A tryptophan set among arginines marked the binding site on SdhE, an FAD assembly factor from Salinisphaera. Its indole ring offered a broad surface for nonpolar packing, while the arginines offered charged tips and long aliphatic stems. An 81-residue helical minibinder was varied against this site. Every structure, and every gain, loss or neutral effect described here, was estimated by computation rather than measured.

Target sequence: MQAGFFDGMDHGPMGPIGAGPSMRDKMSELRRVRWLCRRGMKELDVLLDRFVTAEYDGLSEQEHAALISLLRREDPDLWYLVMGRMPADDPVEESLLGRIRQFESTQR

Starting binder: SEEEQILIDKVLDKIEDFFDKFLEEEYKKHGSSEEFMKSGKYRYFKKAQREIDELMENKDATAEEAEELFEKIKKEKEKVQ

Here is the predicted structure of the unmutated complex.
């Protein structure tokens, strides 16, 4: 079965489960995620880029949705969350923040 | 279509390069992210970020729409203080 064969199928009603979208849609979504990671704050931008590069492919649907939710926060709030100065209410978001912080310790 | 998506991707490549250079310049000008976030250039960037995100989400977007958005974004940069 070729999962990338969605050239006109309507996946709008399927919701977020398993990214009802094809593999082609997943590649396009990665580009969108990388775009959202550009915050104009050098250290934050590097951390987000490294995290996405290393871990995006393995994210569950719930983790993907939580990542988008984090990336839509205002930059000061996202920065405080990443720095660990405040917790996220959503446990999935908090788990992702823990993973993002790991890339700070492996870099300069 | 796949042809249309290839054309959109080329526009997105230009947009991403444009903003990577824009942000690199802002990194050099500001001693801190807090200074950048107070500037009109930050508000310009955040508006563009939302507009490009909306373009990427729109499965019916055309390459012409992507080009028009990029031209608008470039014109708006000239107005930013």
């Amino acid at each position: 079965m070729q999962a990338g064969f969605f050239d006109g199928m309507d996946h709008g009603p399927m919701g977020p489960i398993g990214a009802g979208p094809s593999m082609r849609d997943k590649m396009s979504e990665l580009r969108r995620v990388r775009w959202l990671c550009r915050r104009g704050m050098k250290e934050l931008d590097v951390l987000l880029d490294r995290f996405v590069t290393a871990e995006y492919d393995g994210l569950s649907e719930q983790e993907h949705a939580a990542l988008i939710s984090l990336l839509r926060r205002e930059d000061p709030d996202l920065w405080y969350l990443v720095m660990g100065r405040m917790p996220a209410d959503d446990p999935v978001e908090e788990s992702l923040l823990g993973r993002i912080r790991q890339f700070e310790s492996t870099q300069r | 279509s796949e042809e249309e998506q290839i054309l959109i991707d080329k526009v997105l490549d230009k947009i991403e390069d444009f903003f990577d250079k824009f942000l690199e310049e802002e990194y050099k000008k500001h001693g801190s992210s807090e200074e950048f976030m107070k500037s009109g250039k930050y508000r310009y960037f955040k508006k563009a970020q939302r507009e490009i995100d909306e373009l990427m989400e729109n499965k019916d977007a055309t390459a012409e729409e992507a080009e028009e958005l990029f031209e608008k974004i470039k014109k708006e940069k000239e107005k930013v203080q």

In the starting model, binder helices 1 and 3 flanked target W35, and their acidic side chains paired with target R31, R32 and R38. Helix 2 lay against target G40, M41 and P76. Each candidate was made from, and compared with, the template, meaning the best design up to that point. All mutations were in the binder.

F36→Y/K46→H/I52→W greatly weakened predicted binding. Binder K46 had formed a salt bridge with target D75, which the shorter, largely neutral histidine hardly reached. Y36 still lay against target G40 and W52 against target W35, but binder F19 lost its contact with W35. Either the missing charge or disturbed packing could have contributed. The starting design remained the template.

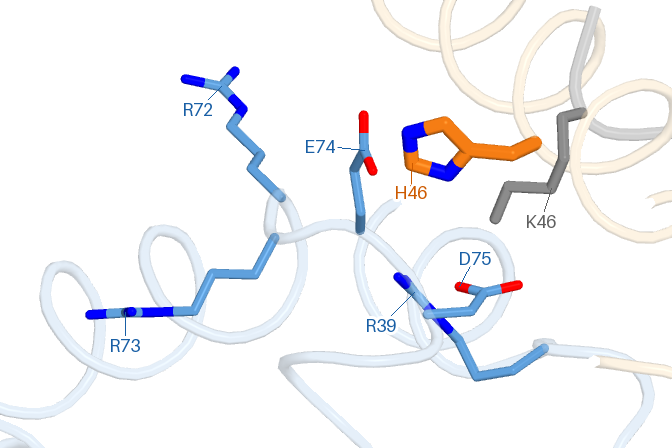
K46→H near target R39, E74 and D75, with the old side chain in gray, the new one in orange and target residues in blue. Throughout, dashed lines are the polar contacts of just the one model drawn; the text counts only contacts that most of the models share.

All told, the F19→Y/F36→M/M37→I variant was predicted to bind far more weakly and was discarded. M37 had rested on target P76, whereas the branched isoleucine only grazed it. Y19 and M36 kept their respective target partners, W35 and G40, and binder D53 stopped packing against target R32. These modest changes did not fully explain so large a decline.

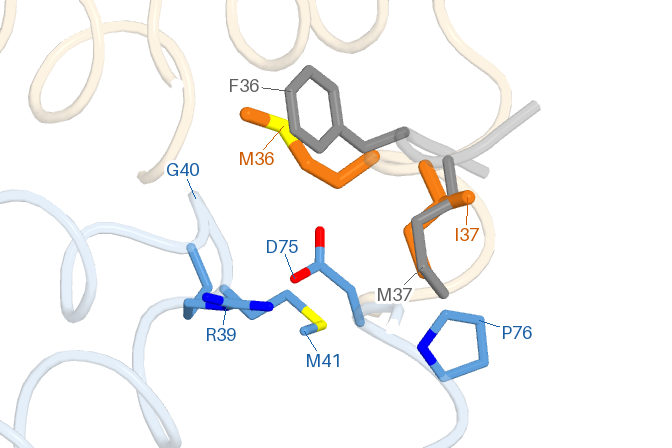
M37→I and F36→M beside target G40, M41 and P76.

The D9→A/E16→D/K59→Y variant was expected to bind less strongly and was set aside. Alanine removed the salt bridge from binder D9 to target R31. D16 kept its own bridge to that arginine and gained a backbone hydrogen bond with target R38, but the shorter side chain no longer packed against W35 or R38. Y59 merely brushed target R24. Reduced charge pairing and packing along helix 1 offered a plausible explanation.

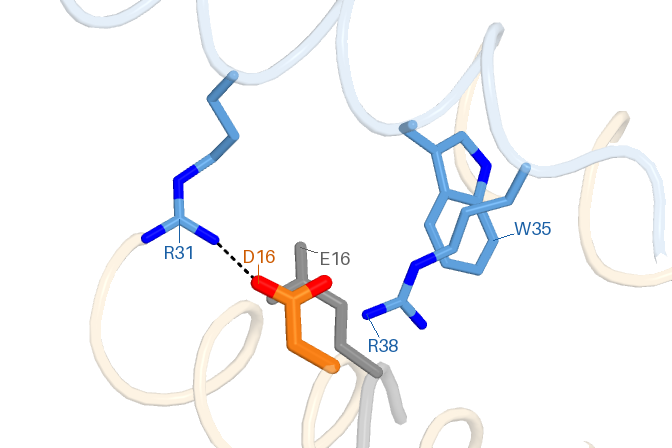
E16→D among target R31, W35 and R38.

The binder carrying Q49→H outperformed the template in predicted binding. Q49, on helix 3, had packed against target W35 and made hydrogen bonds involving the backbone at W35 and R38. Histidine preserved these, added a hydrogen bond to the W35 backbone and reached target L36, although binder Y27 slipped off target G40. A flat, polar ring apparently suited a spot offering both backbone partners and nonpolar surface. This candidate became the template.

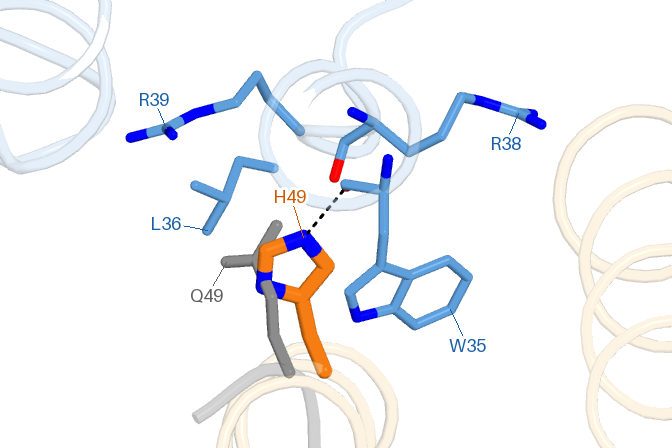
Q49→H with target W35, L36, R38 and R39.

D20→R/F45→Q/K46→E sharply weakened computed binding and was rejected. The charge reversals abolished the salt bridges from D20 to target R38 and from K46 to target D75, and placed E46 near the likewise negative target E74. Glutamine also gave up the packing of F45 against target R38 and R39. Electrostatics and packing both seemed to suffer, in unknown proportion.

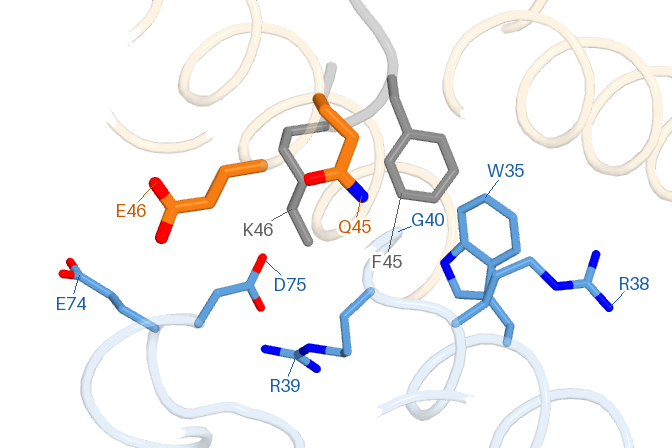
F45→Q and K46→E with target R38, R39, E74 and D75.

Overall, the D13→E/F19→N/F45→M variant bound more weakly in the model and was dropped. Although still acidic, E13 failed to keep the salt bridge to target R31. N19 met target W35 with a smaller, more polar surface, and M45 settled on target G40 instead of R38 and R39. Conserving charge or hydrophobicity had not conserved the contacts.

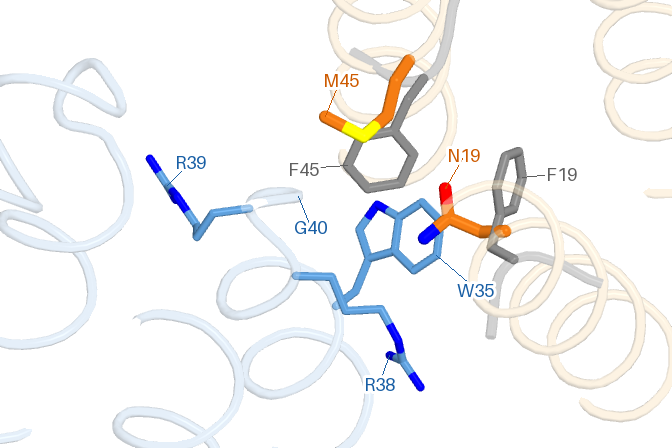
F45→M and F19→N around target W35, R38, R39 and G40.

The I52→V variant was expected to bind about as strongly as the template. Valine, one carbon smaller, still touched target W35, suggesting that the extra carbon contributed little. A backbone hydrogen bond between binder D9 and target R31 disappeared without evident cost. The template kept I52.

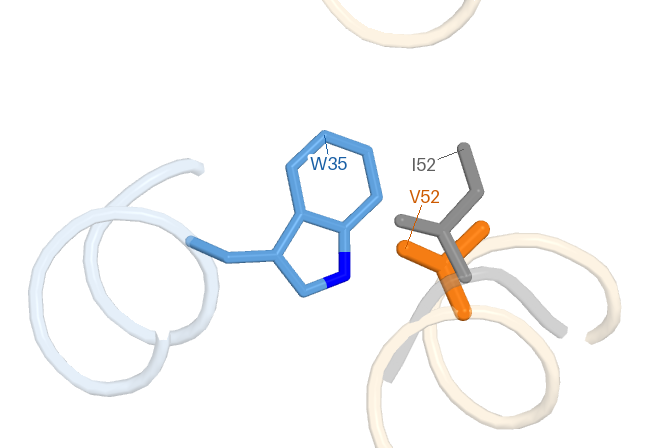
I52→V against target W35.

The candidate carrying F19→W underperformed the template in modelled binding, so F19 stayed. Both side chains lay against target W35, and the contacts did not explain the difference. The larger indole may simply have fitted less comfortably beside the target's own.

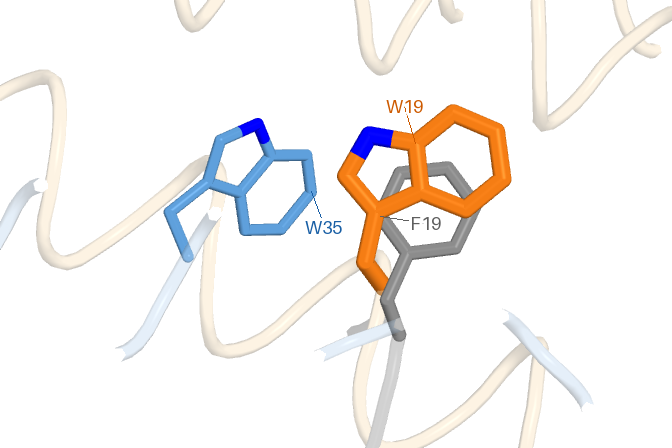
F19→W next to target W35.

L55→F had essentially no effect on predicted binding and was not retained. Neither leucine nor phenylalanine at this helix 3 position made lasting contact with SdhE, which probably accounted for the tolerance. Binder Y27 regained its contact with target G40 to no clear benefit.

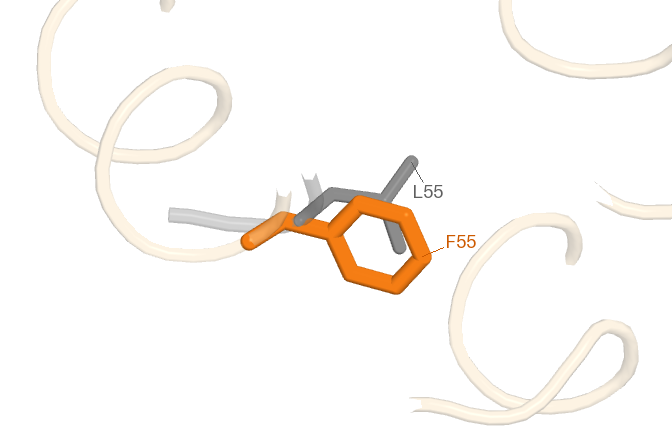
L55→F, with no target residue near enough to be drawn.

On balance, the S33→L/H49→Y/E57→Y variant was computed to bind much like the template, which stood. L33 reached target D75 as well as M41. Y49 kept the packing on target W35 and L36, but its side-chain hydrogen bonds shifted to R39 and the L36 backbone. Y57 leaned on target R32 without the former salt bridge. The mutations may each have been neutral, or gains may have offset losses.

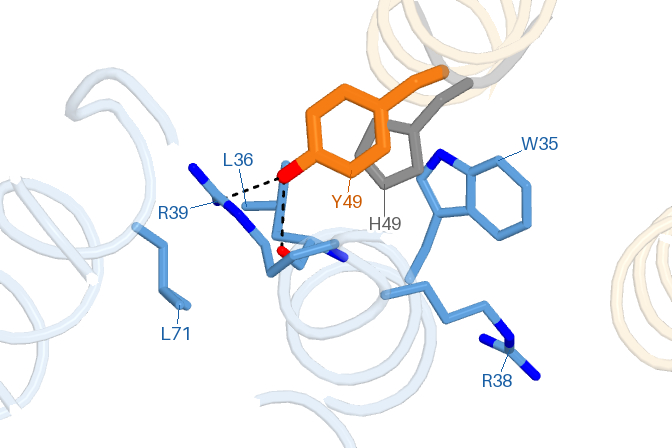
H49→Y amid target W35, L36, R38 and R39.

The D20→Y variant was predicted to bind about equally well and was not adopted. Tyrosine gave up the salt bridge to target R38 and found no stable partner, while binder E2 gained a bridge to target R24. The pairing with R38 thus appeared dispensable, or at least replaceable.

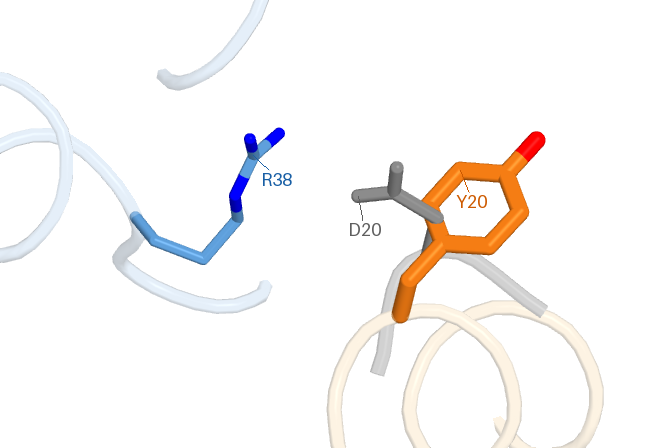
D20→Y near target R38.

The binder bearing E16→I/F36→Y/M56→G fell short of the template in predicted binding and was discarded. Isoleucine packed against target R31 and W35 but could not replace the glutamate's salt bridge to R31. Glycine removed the side chain that had covered target R32 and W35. These losses plausibly outweighed the new contact between Y36 and target M41.

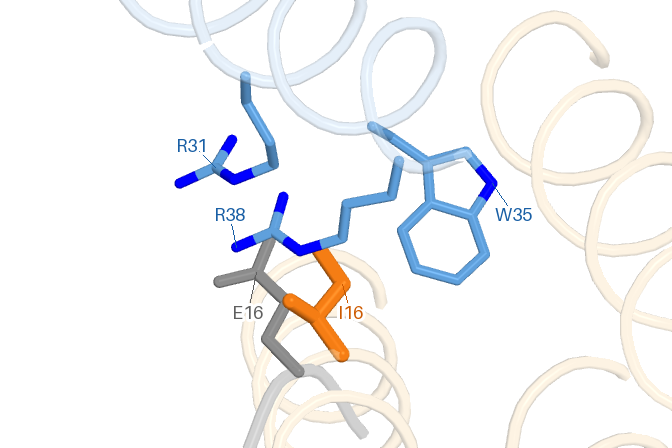
E16→I with target R31, W35 and R38.

D20→W/F36→R/H49→M severely weakened modelled binding and was rejected. M49 retained packing and a backbone hydrogen bond with target W35, but lacked the ring nitrogens through which histidine had bonded to the target backbone. R36 scarcely met target G40, and W20 lost the bridge to target R38. Since that bridge had been spared in D20→Y without penalty, positions 36 and 49 were the likelier causes.

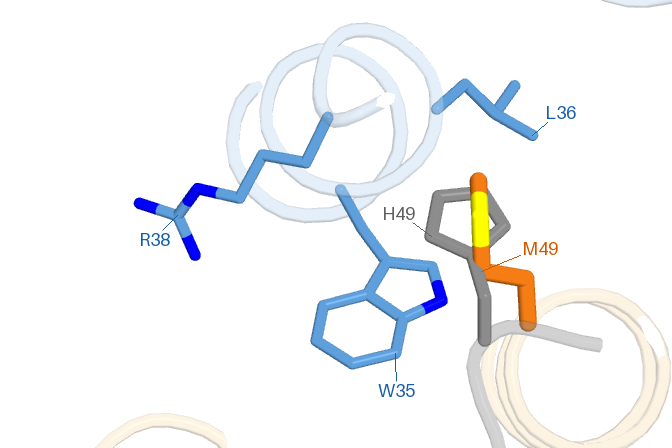
H49→M beside target W35, L36 and R38.

Taken as a whole, the L12→I/F36→I/H49→Q variant was predicted to bind more weakly, leaving the template unchanged. I12 still touched target R31, but I36 largely withdrew from target G40. The restored glutamine hydrogen-bonded to the target backbone yet lost the packing on L36. This agreed with the earlier advantage of histidine, although the reversal was not isolated here.

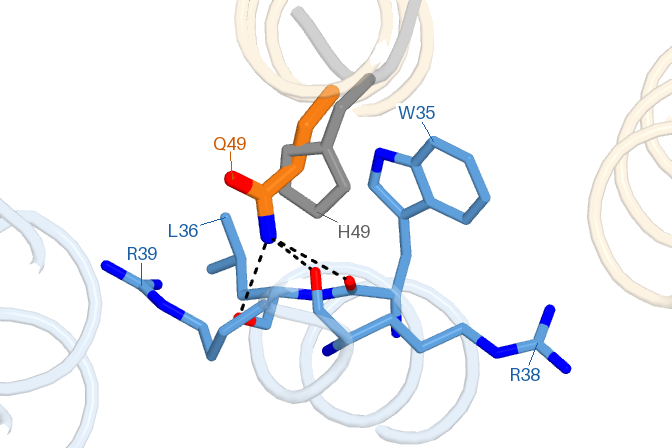
H49→Q among target W35, L36, R38 and R39.

The I52→F variant was expected to bind roughly as strongly as the template and was not kept. Phenylalanine took over the contact with target W35, which binder F45 now also reached. Together with the valine result, this suggested that position 52 accepted nonpolar side chains of varied size without rewarding bulk.

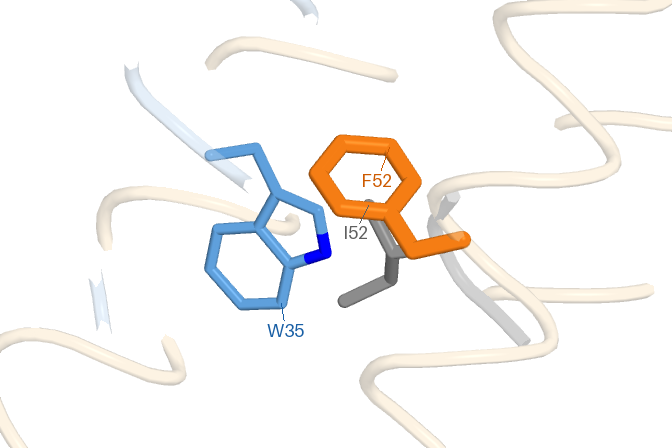
I52→F against target W35.

The candidate carrying F19→M/H30→F/A63→Y approximately matched the template in computed binding and did not replace it. Methionine maintained the packing on target W35, so a ring at position 19 seemed unnecessary. Positions 30 and 63 had no persistent target contact before or after. Binder D9 lost its salt bridge and backbone hydrogen bond to target R31 with no net penalty.

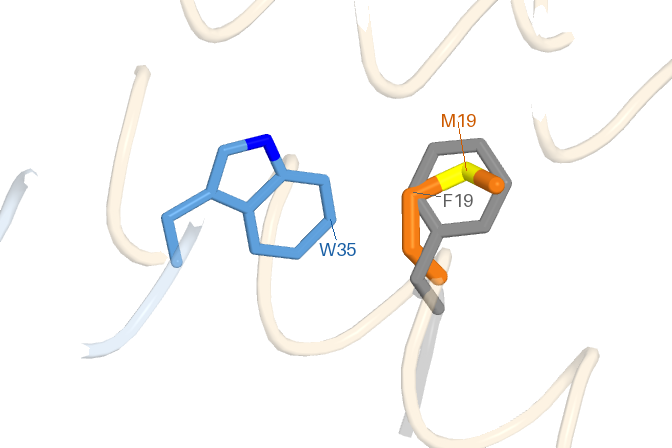
F19→M beside target W35, with the old binder laid onto the new pose.

Y27→V/H30→M/E57→Q improved predicted binding. Valine surrendered the tyrosine's packing on target K42 and its hydrogen bond to D45, and position 30 still had no stable target partner. Q57 stayed against target R32, exchanging a salt bridge for a hydrogen bond. Binder S33 gained a hydrogen bond to the backbone of target G40, perhaps because the smaller V27 let helix 2 settle against that loop. No single mutation could be credited, and all three entered the template.

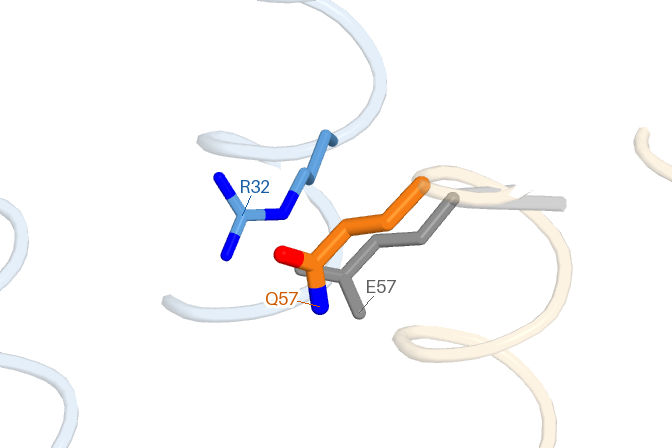
E57→Q next to target R32.

All told, the L12→Y/F45→V/D53→Q variant was computed to bind much more weakly and was dropped. Y12 remained on target R31, but valine lost the hold of F45 on target R38 and R39. Q53 packed against target W35 and L36 while forfeiting the salt bridge to R32, and binder Q57 lost its hydrogen bond to the same arginine. New salt bridges elsewhere, including binder E16 to target R38, evidently did not compensate.

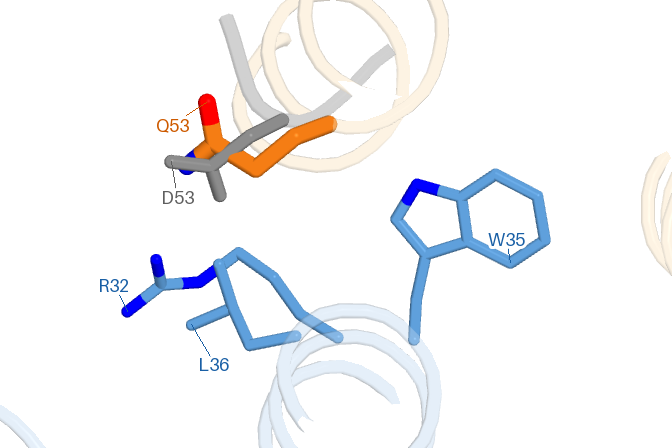
D53→Q with target R32, W35 and L36.

The E2→D/F36→N/I52→V variant was expected to bind about as strongly as the template and was not adopted. D2 preserved the salt bridge to target R24, and V52 the contact with target W35. F36 had only skimmed target G40 in this template, so asparagine presumably had little to lose. The hydrogen bond from binder S33 to G40 also vanished, which argued against its being essential.

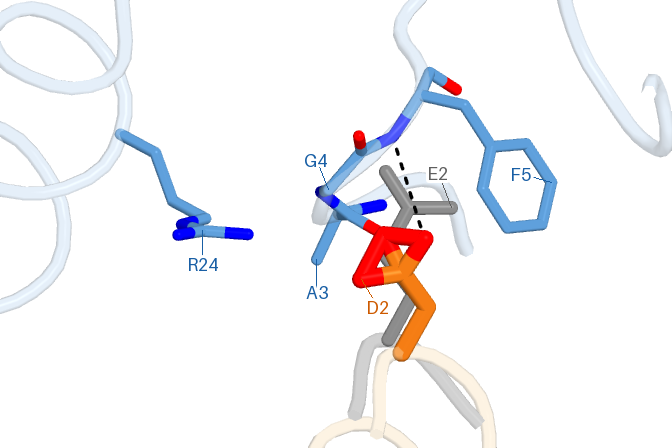
E2→D near target R24, A3, G4 and F5, with the old binder laid onto the new pose.

The best design therefore carried Y27→V/H30→M/Q49→H/E57→Q. It was predicted to bind far better than the starting binder, and its interface was modelled with confidence.

Final binder: SEEEQILIDKVLDKIEDFFDKFLEEEVKKMGSSEEFMKSGKYRYFKKAHREIDELMQNKDATAEEAEELFEKIKKEKEKVQ

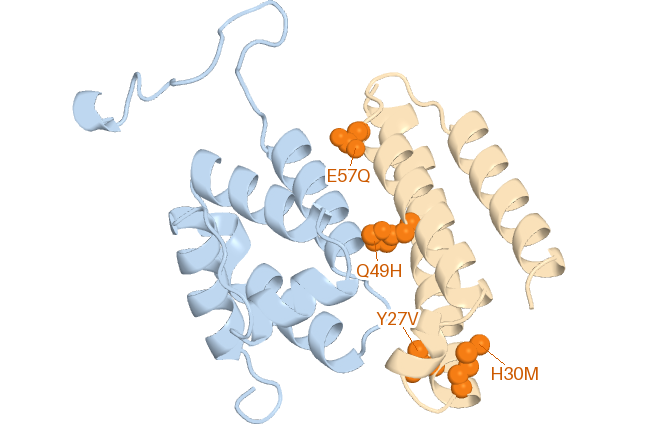
The final complex, with the target in pale blue, the binder in pale orange and side chains that differ from the start as orange spheres.

The predictions favored a binder that surrounded target W35 with nonpolar side chains, here F19, I52 and M56, and placed at position 49 a ring able both to pack and to hydrogen-bond. Histidine there gave the only gain traceable to one mutation, and tyrosine was tolerated in combination. Around this center they favored acidic D13 and E16 facing target R31, D53 facing target R32, aromatic F45 across target R38 and R39, and positive K46 beside target D75, although the evidence for these came from combined mutations. The smaller V27 and neutral Q57 were favored as a group with M30.

The changes to avoid were tryptophan at position 19 and combinations that removed the F45 ring, the M37 or M56 packing, or the charges at positions 13, 16, 46 and 53. Positions 20, 52 and 55 accepted the single substitutions tried, and neither added bulk nor a new salt bridge reliably improved predicted binding.